Student: An exposed phenylalanine sits on a strand at this site of U6 snRNA-associated Sm-like protein LSm3. How should I judge nanobody variants against it?

Target: MADDGEQAPTTAVEEPLDLVRLSLDEKIYVKMRNERELRGRLHAYDQHLNMILGDVEETVTSVEIDEETYEEVYKSTKRSIPMLFVRGDGVILVSPPVRGTN

Starting nanobody: QVQLVETGGGLVQPGGSLRLSCTASGFTSSDYFMNWVRQAPGKGLEWLSGIWSNSDTRYYVDSVKGRFTISRDNAKNTLYLQMNSLQPDDTAVYFCARGDFDDSAGYDMSKYWGQGTQVTVSS

Predicted starting complex, target first:
């Protein structure tokens, strides 16, 4: 994956790409559009936040209204994806590895 | 039926070179994000390199940049991995993998793999 190849000069993280760079070869959390969340190991990325993730756990959450009770019903589906190319145009948020964070 | 067949593995001395081939059948490989992945004994899967569909855009994991080159020959429906400066820790089974569109998540590179070809780097 084409990354910028540059060493960060020590400044504080200000942009999503900085957070992704810090997560190279580490676990990363990626919030996607459509209530989709990904957790996996970051193999590579580029300037558009396209990413290669390994050992991915995907969680997709949907909300339905029960026609009888009018209450919100939350449903989550999880699946494991050994290797996934993530499209950067669908990424909302990235979270680098921090102690105590999953 | 979709098939991928890797060939070109073998035993090589440290510093040596090998060229792996992956012949696709049942689909046109230039229409897909095609990838090389390896698995060393007792270890998890490691993505190495990919070449984007209908493009010359190529991606590499840092550990192989400058040593490995991914390419393809669309007339032969074949993907290649040129491996130079091989070291003992490059010993693994090497697989080619097709990236399949996975709705809004991206491309799943886990559905179609070859049987793999063994590469052993040892003196």
């Amino acid at each position: 994956m084409a990354d910028d190849g540059e060493q960060a000069p020590t400044t504080a993280v200000e942009e999503p790409l900085d957070l992704v760079r810090l997560s190279l070869d580490e676990k990363i959390y990626v919030k996607m559009r459509n209530e989709r969340e990904l957790r996996g190991r970051l193999h590579a990325y580029d300037q558009h936040l396209n990413m290669i993730l390994g050992d991915v756990e995907e969680t997709v959450t949907s909300v339905e209204i029960d026609e009888e009770t009018y209450e919100e019903v939350y449903k989550s589906t999880k699946r494991s994806i050994p290797m996934l190319f993530v499209r950067g145009d669908g990424v909302i948020l990235v979270s680098p590895p921090v102690r105590g964070t999953n | 039926q979709v098939q991928l067949v890797e060939t070109g593995g073998g035993l090589v001395q440290p510093g040596g070179s090998l060229r792996l081939s992956c012949t696709a059948s049942g689909f046109t490989s230039s229409d897909y994000f095609m990838n090389w992945v390896r698995q060393a004994p007792g270890k998890g899967l490691e993505w190495l390199s990919g070449i984007w569909s209908n493009s010359d855009t190529r991606y590499y994991v840092d550990s192989v940049k400058g040593r490995f080159t991914i390419s393809r020959d669309n007339a032969k429906n074949t993907l290649y991995l040129q491996m130079n400066s091989l070291q003992p820790d490059d010993t693994a089974v090497y697989f080619c993998a097709r990236g399949d569109f996975d709705d809004s998540a991206g491309y799943d590179m886990s559905k179609y793999w070859g049987q793999g070809t063994q590469v052993t780097v040892s003196s």

Tutor: The structures and every effect on binding are computational predictions, not measurements. Each trial edits the running best and is compared with it. Edited residues are always the binder's, and the residues they touch are the target's.

Student: What does Phe101 to Tyr do in CDR3?

Tutor: It is predicted to be neutral and is not kept. Phenylalanine only grazes target Arg87, and tyrosine finds no lasting partner.

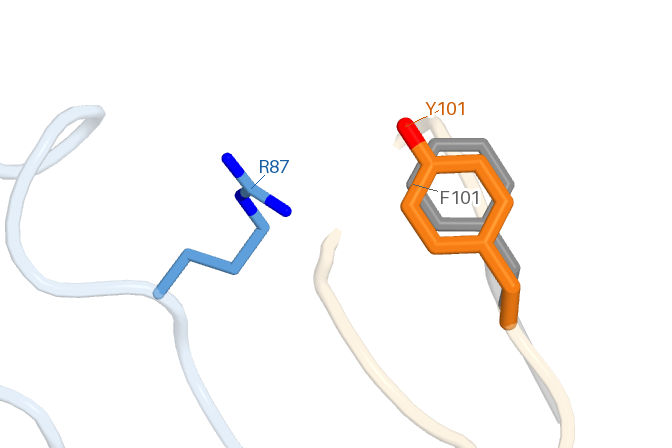
Phe101 to Tyr near target Arg87, with the old side chain gray, the new one orange and target residues blue. Only one of the repeated predictions is pictured each time, with dashes for its possible hydrogen bonds; only those that persist from model to model count as bonds in the text.

Student: And Phe33 to Ile in CDR1, with Ala105 to Tyr in CDR3?

Tutor: The pair is predicted to be harmful. Position 33 keeps target Phe85 but loses Ile52. Position 105 trades Leu84 for Met32, Arg33, Gly90 and a backbone hydrogen bond with Arg87. Either edit could be responsible.

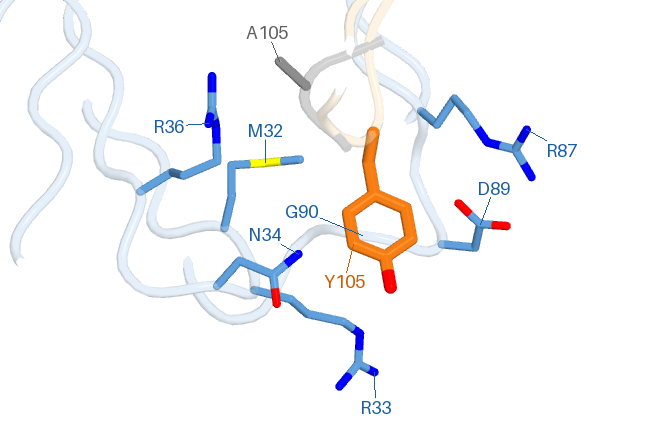
Ala105 to Tyr, with target Met32, Arg33, Arg87 and Gly90.

Student: What about Phe33 to Val alone?

Tutor: That is predicted to be deleterious. The ring rests against target Ile52 and Phe85, while the variant cannot be placed reliably. Valine may be too small to cover this hydrophobic patch.

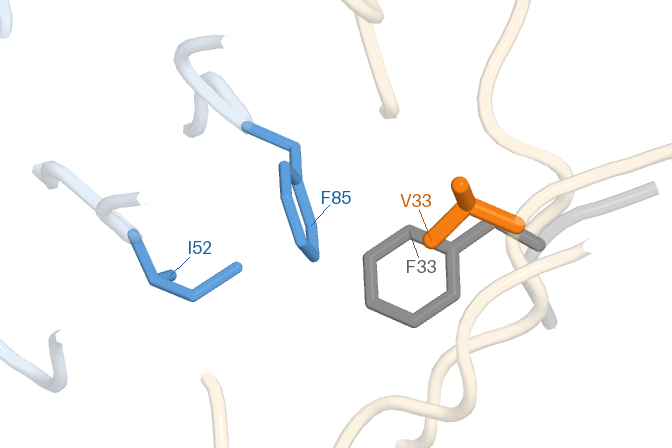
Phe33 to Val, with target Ile52 and Phe85.

Student: Asp108 to Glu, in CDR3?

Tutor: It is predicted to be harmful. Aspartate merely brushes target Ile81, Met83 and Leu84, yet one extra methylene leaves the binding geometry uncertain. The contacts do not explain why.

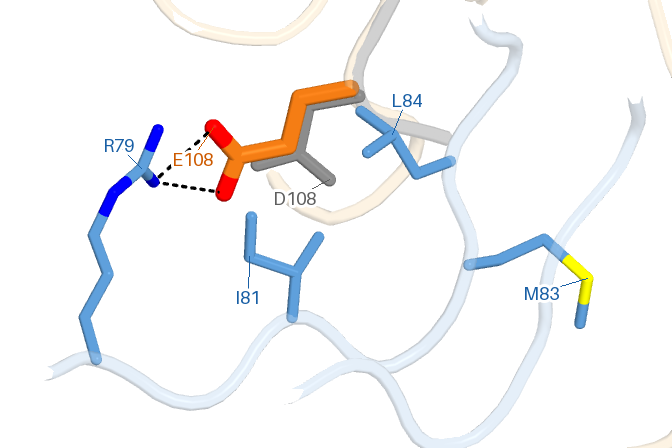
Asp108 to Glu, with target Ile81, Met83 and Leu84.

Student: How does Ser29 to Phe fare in CDR1?

Tutor: It is predicted to be beneficial and becomes the running best. Neither residue steadily touches the target, though binder Tyr59 now meets Phe85. The effect may be indirect, perhaps through loop shape.

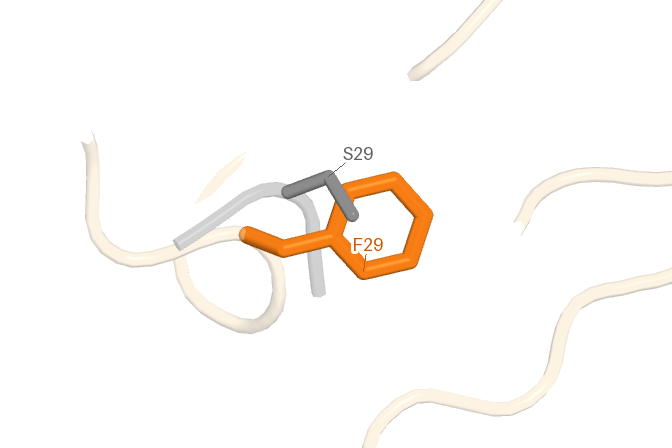
Ser29 to Phe, with no target residue close enough to draw.

Student: Ala105 to Val with Met109 to Glu, both in CDR3?

Tutor: Together they are predicted to be strongly deleterious. Met109 lies against target Ile52, Met83, Leu84 and Phe85 and pairs its backbone with Met83. In a shifted pose, Glu109 instead touches Ile81 and Leu84 and forms a salt bridge with Arg79, which binder Asp102 loses. Position 105 moves from Leu84 to Arg36. Losing the hold on Met83 may matter.

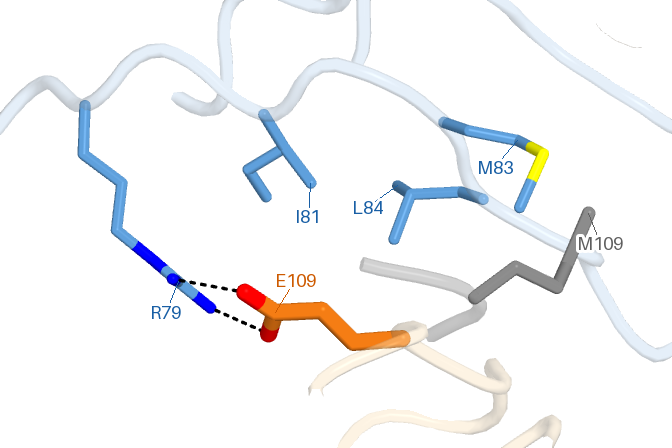
Met109 to Glu near target Arg79, Ile81, Met83 and Leu84, with the old binder laid onto the new pose.

Student: In CDR2, what about Trp52 to Leu with Tyr59 to Lys?

Tutor: This is predicted to be very harmful. Both rings touch target Phe85, and Tyr59 hydrogen-bonds to Asp46 and Asn50. The variant has no trustworthy pose, and the two effects cannot be separated.

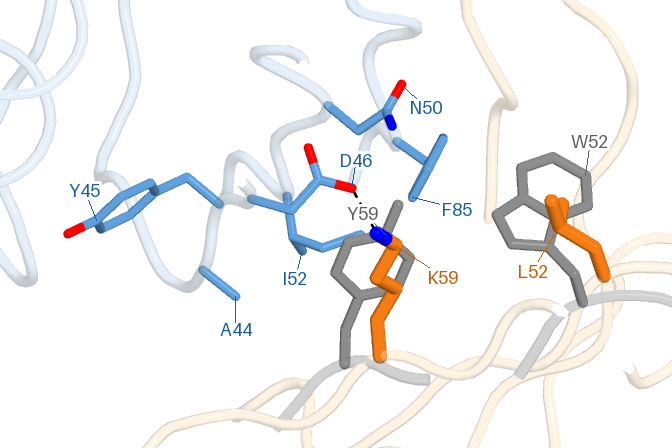
Trp52 to Leu and Tyr59 to Lys, with target Asp46, Asn50 and Phe85.

Student: Asp102 to Trp with Met109 to Ile, in CDR3?

Tutor: The combination is predicted to be neutral, so the running best stands. Trp102 gives up a salt bridge with target Arg79 but removes a like charge near Glu58 and spreads over Arg36, Leu38, Glu58, Ile81 and Leu84. Ile109 retains only Met83, including the backbone bond. Gains and losses may cancel.

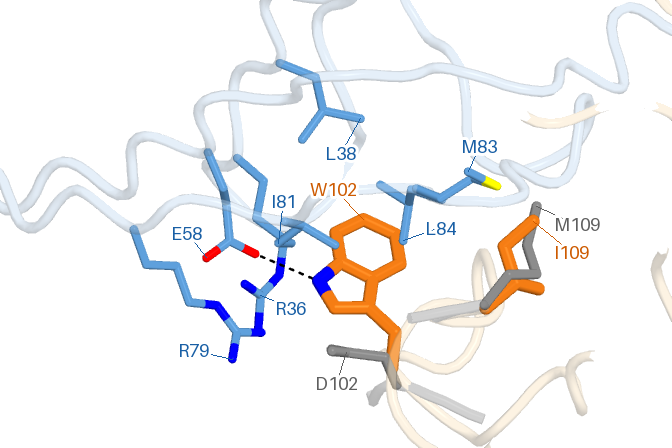
Asp102 to Trp and Met109 to Ile, with target Arg36, Leu38, Glu58 and Met83.

Student: And Asp102 to Tyr with Asp108 to Trp?

Tutor: That pair is predicted to be severely deleterious. It removes the charge paired with target Arg79 and adds bulk beside Ile81, Met83 and Leu84. Crowding is possible, but there is no dependable pose to show it.

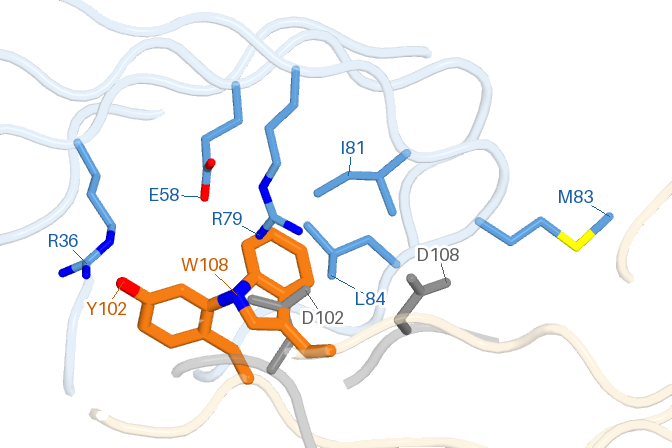
Asp102 to Tyr and Asp108 to Trp, laid onto the earlier pose near target Arg79, Ile81, Met83 and Leu84.

Student: Ser104 to Glu, in CDR3?

Tutor: It is predicted to be harmless, but is not carried forward. Both residues touch target Arg36, and hydrogen bonds to Glu58 and Arg79 give way to one with Asn34, apparently an even exchange.

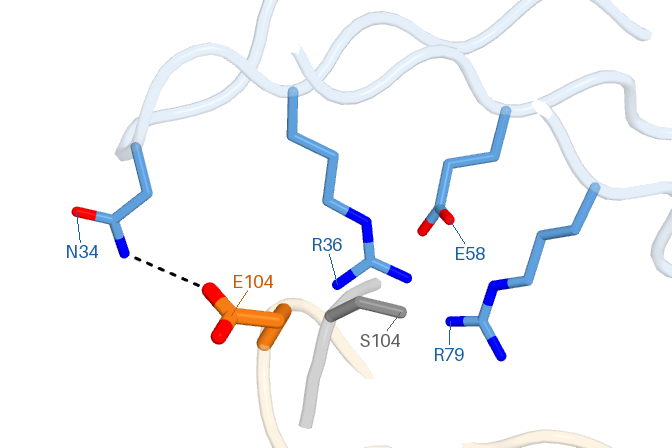
Ser104 to Glu, with target Asn34, Arg36, Glu58 and Arg79.

Student: What happens with Met109 to Glu plus Ser110 to Met?

Tutor: They are predicted to be helpful, and both join the running best. The pose shifts, with Glu109 touching target Ile81 and forming a salt bridge with Arg79. Where Ser110 touches Pro82 and hydrogen-bonds to Met83, Met110 takes over Met109's packing and backbone pairing with Met83. That handover may explain why Glu109 fares differently here than alongside Val105.

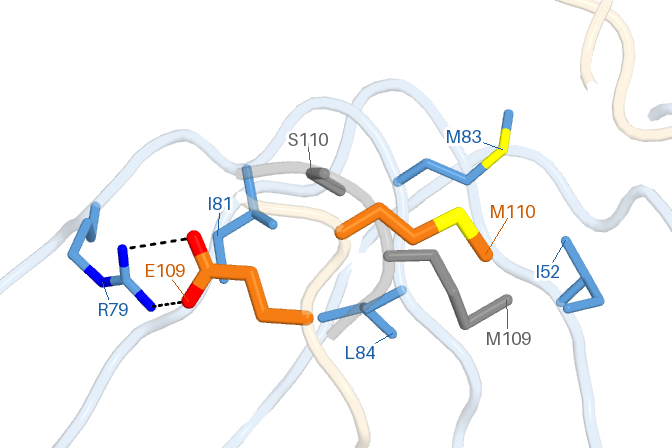
Met109 to Glu and Ser110 to Met near target Arg79, Ile81 and Met83, with the old binder laid onto the new pose.

Student: How does Phe101 to Tyr do in this background?

Tutor: Again it is predicted to be neutral, and phenylalanine stays. Either ring now leans on target Arg87, so the hydroxyl seems to add little.

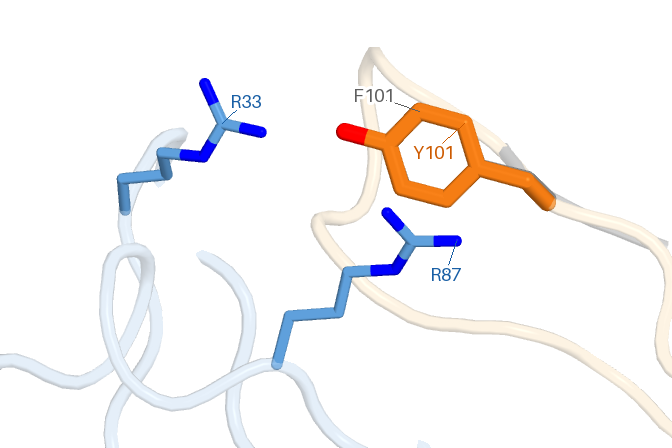
Phe101 to Tyr, with target Arg33 and Arg87.

Student: Tyr59 to Trp?

Tutor: This edit is predicted to be harmless. The larger ring keeps target Phe85 and also reaches Asn50 and Ile52, without a clear advantage, so tyrosine remains.

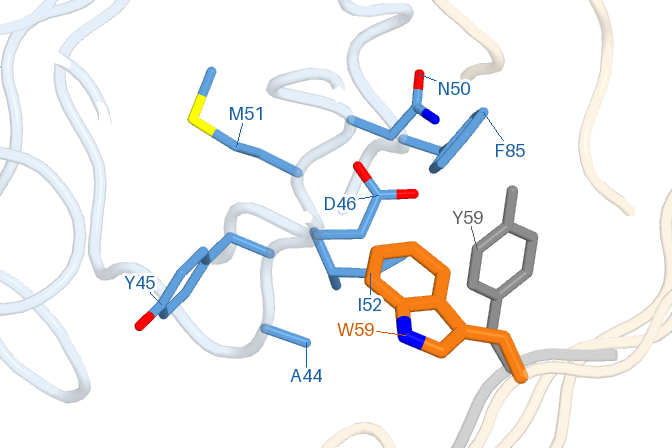
Tyr59 to Trp, with target Asn50, Ile52 and Phe85.

Student: Tyr59 to Ser with Glu109 to Phe?

Tutor: These are predicted to be highly harmful. Ser59 loses target Phe85, while Phe109 lies against Arg79, Ile81 and Leu84 but cannot form the salt bridge. Either loss could contribute.

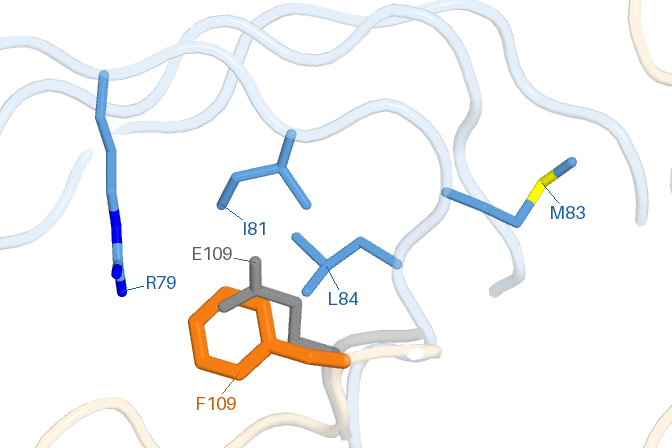
Glu109 to Phe, with target Arg79, Ile81 and Leu84.

Student: What about Glu109 to Ile with Met110 to Ile?

Tutor: The pair is predicted to be deleterious. Ile110 preserves the backbone bond with target Met83 and adds Leu84. Ile109 keeps Ile81 but loses the salt bridge to Arg79, and binder Tyr107 loses its hydrogen bond there too. That arginine may need polar partners.

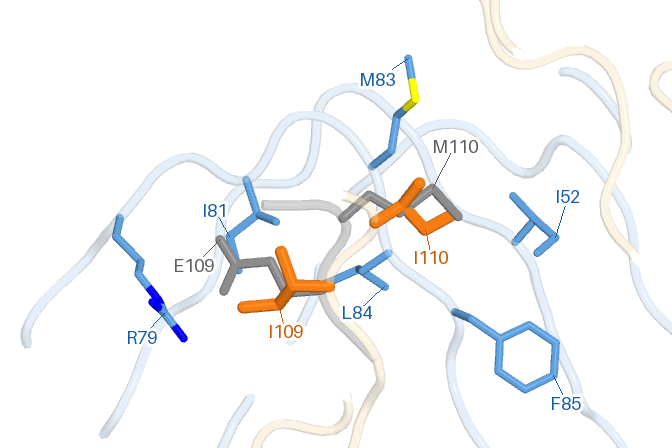
Glu109 to Ile and Met110 to Ile, with target Arg79, Ile81, Met83 and Leu84.

Student: And Trp52 to Leu by itself?

Tutor: It is predicted to be neutral and is not adopted. Leucine loses target Arg87 but still covers Phe85. This casts suspicion on Lys59 in the earlier pair, although the background differs.

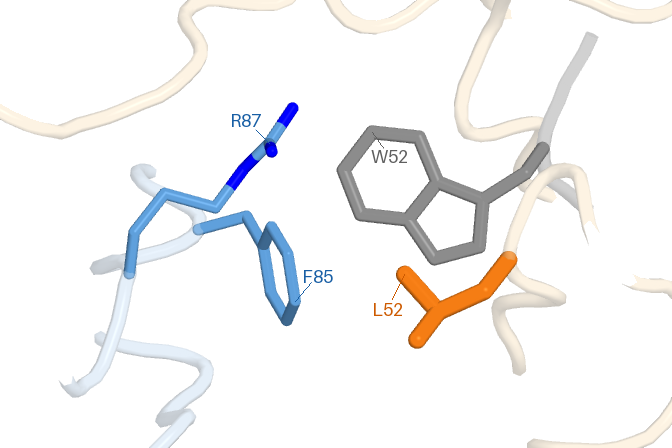
Trp52 to Leu, with target Phe85 and Arg87.

Student: Which design ranks highest overall?

Tutor: The one carrying Ser29 to Phe, Met109 to Glu and Ser110 to Met. It is predicted to be far better than the start, with a confidently modelled interface.

Its sequence: QVQLVETGGGLVQPGGSLRLSCTASGFTFSDYFMNWVRQAPGKGLEWLSGIWSNSDTRYYVDSVKGRFTISRDNAKNTLYLQMNSLQPDDTAVYFCARGDFDDSAGYDEMKYWGQGTQVTVSS

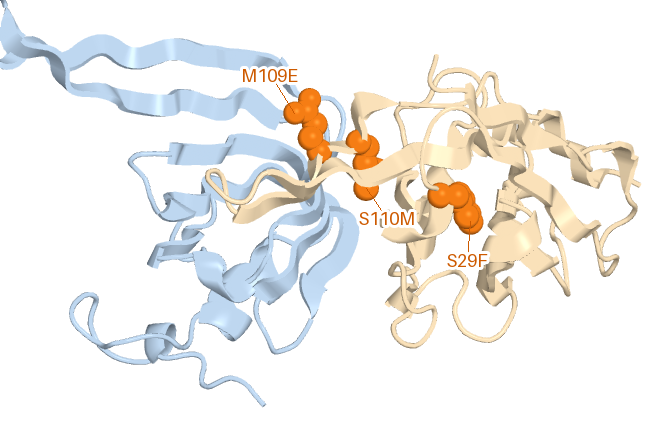
The whole final complex, with the target pale blue, the binder pale orange and side chains that differ from the start as orange spheres.

Student: So what does this target want from a binder?

Tutor: The predictions favor hydrophobic cover for target Phe85: aromatic rings at binder positions 33 and 59, and tryptophan or leucine at 52. Framework Val37, Trp47 and Trp113 surround target Met83, while binder Gly106, Asp108 and Met110 pair their backbones with Arg87, Phe85 and Met83, respectively. They also favor binder Glu109 facing Arg79, when accompanied by Met110, and Phe29 away from the interface.

They argue against shrinking binder Phe33 or enlarging Asp108, at least in the earlier pose. Combinations that remove the ring at 59, strip target Arg79 of polar partners without compensation, or abandon the hydrophobic hold on Met83 also look best avoided.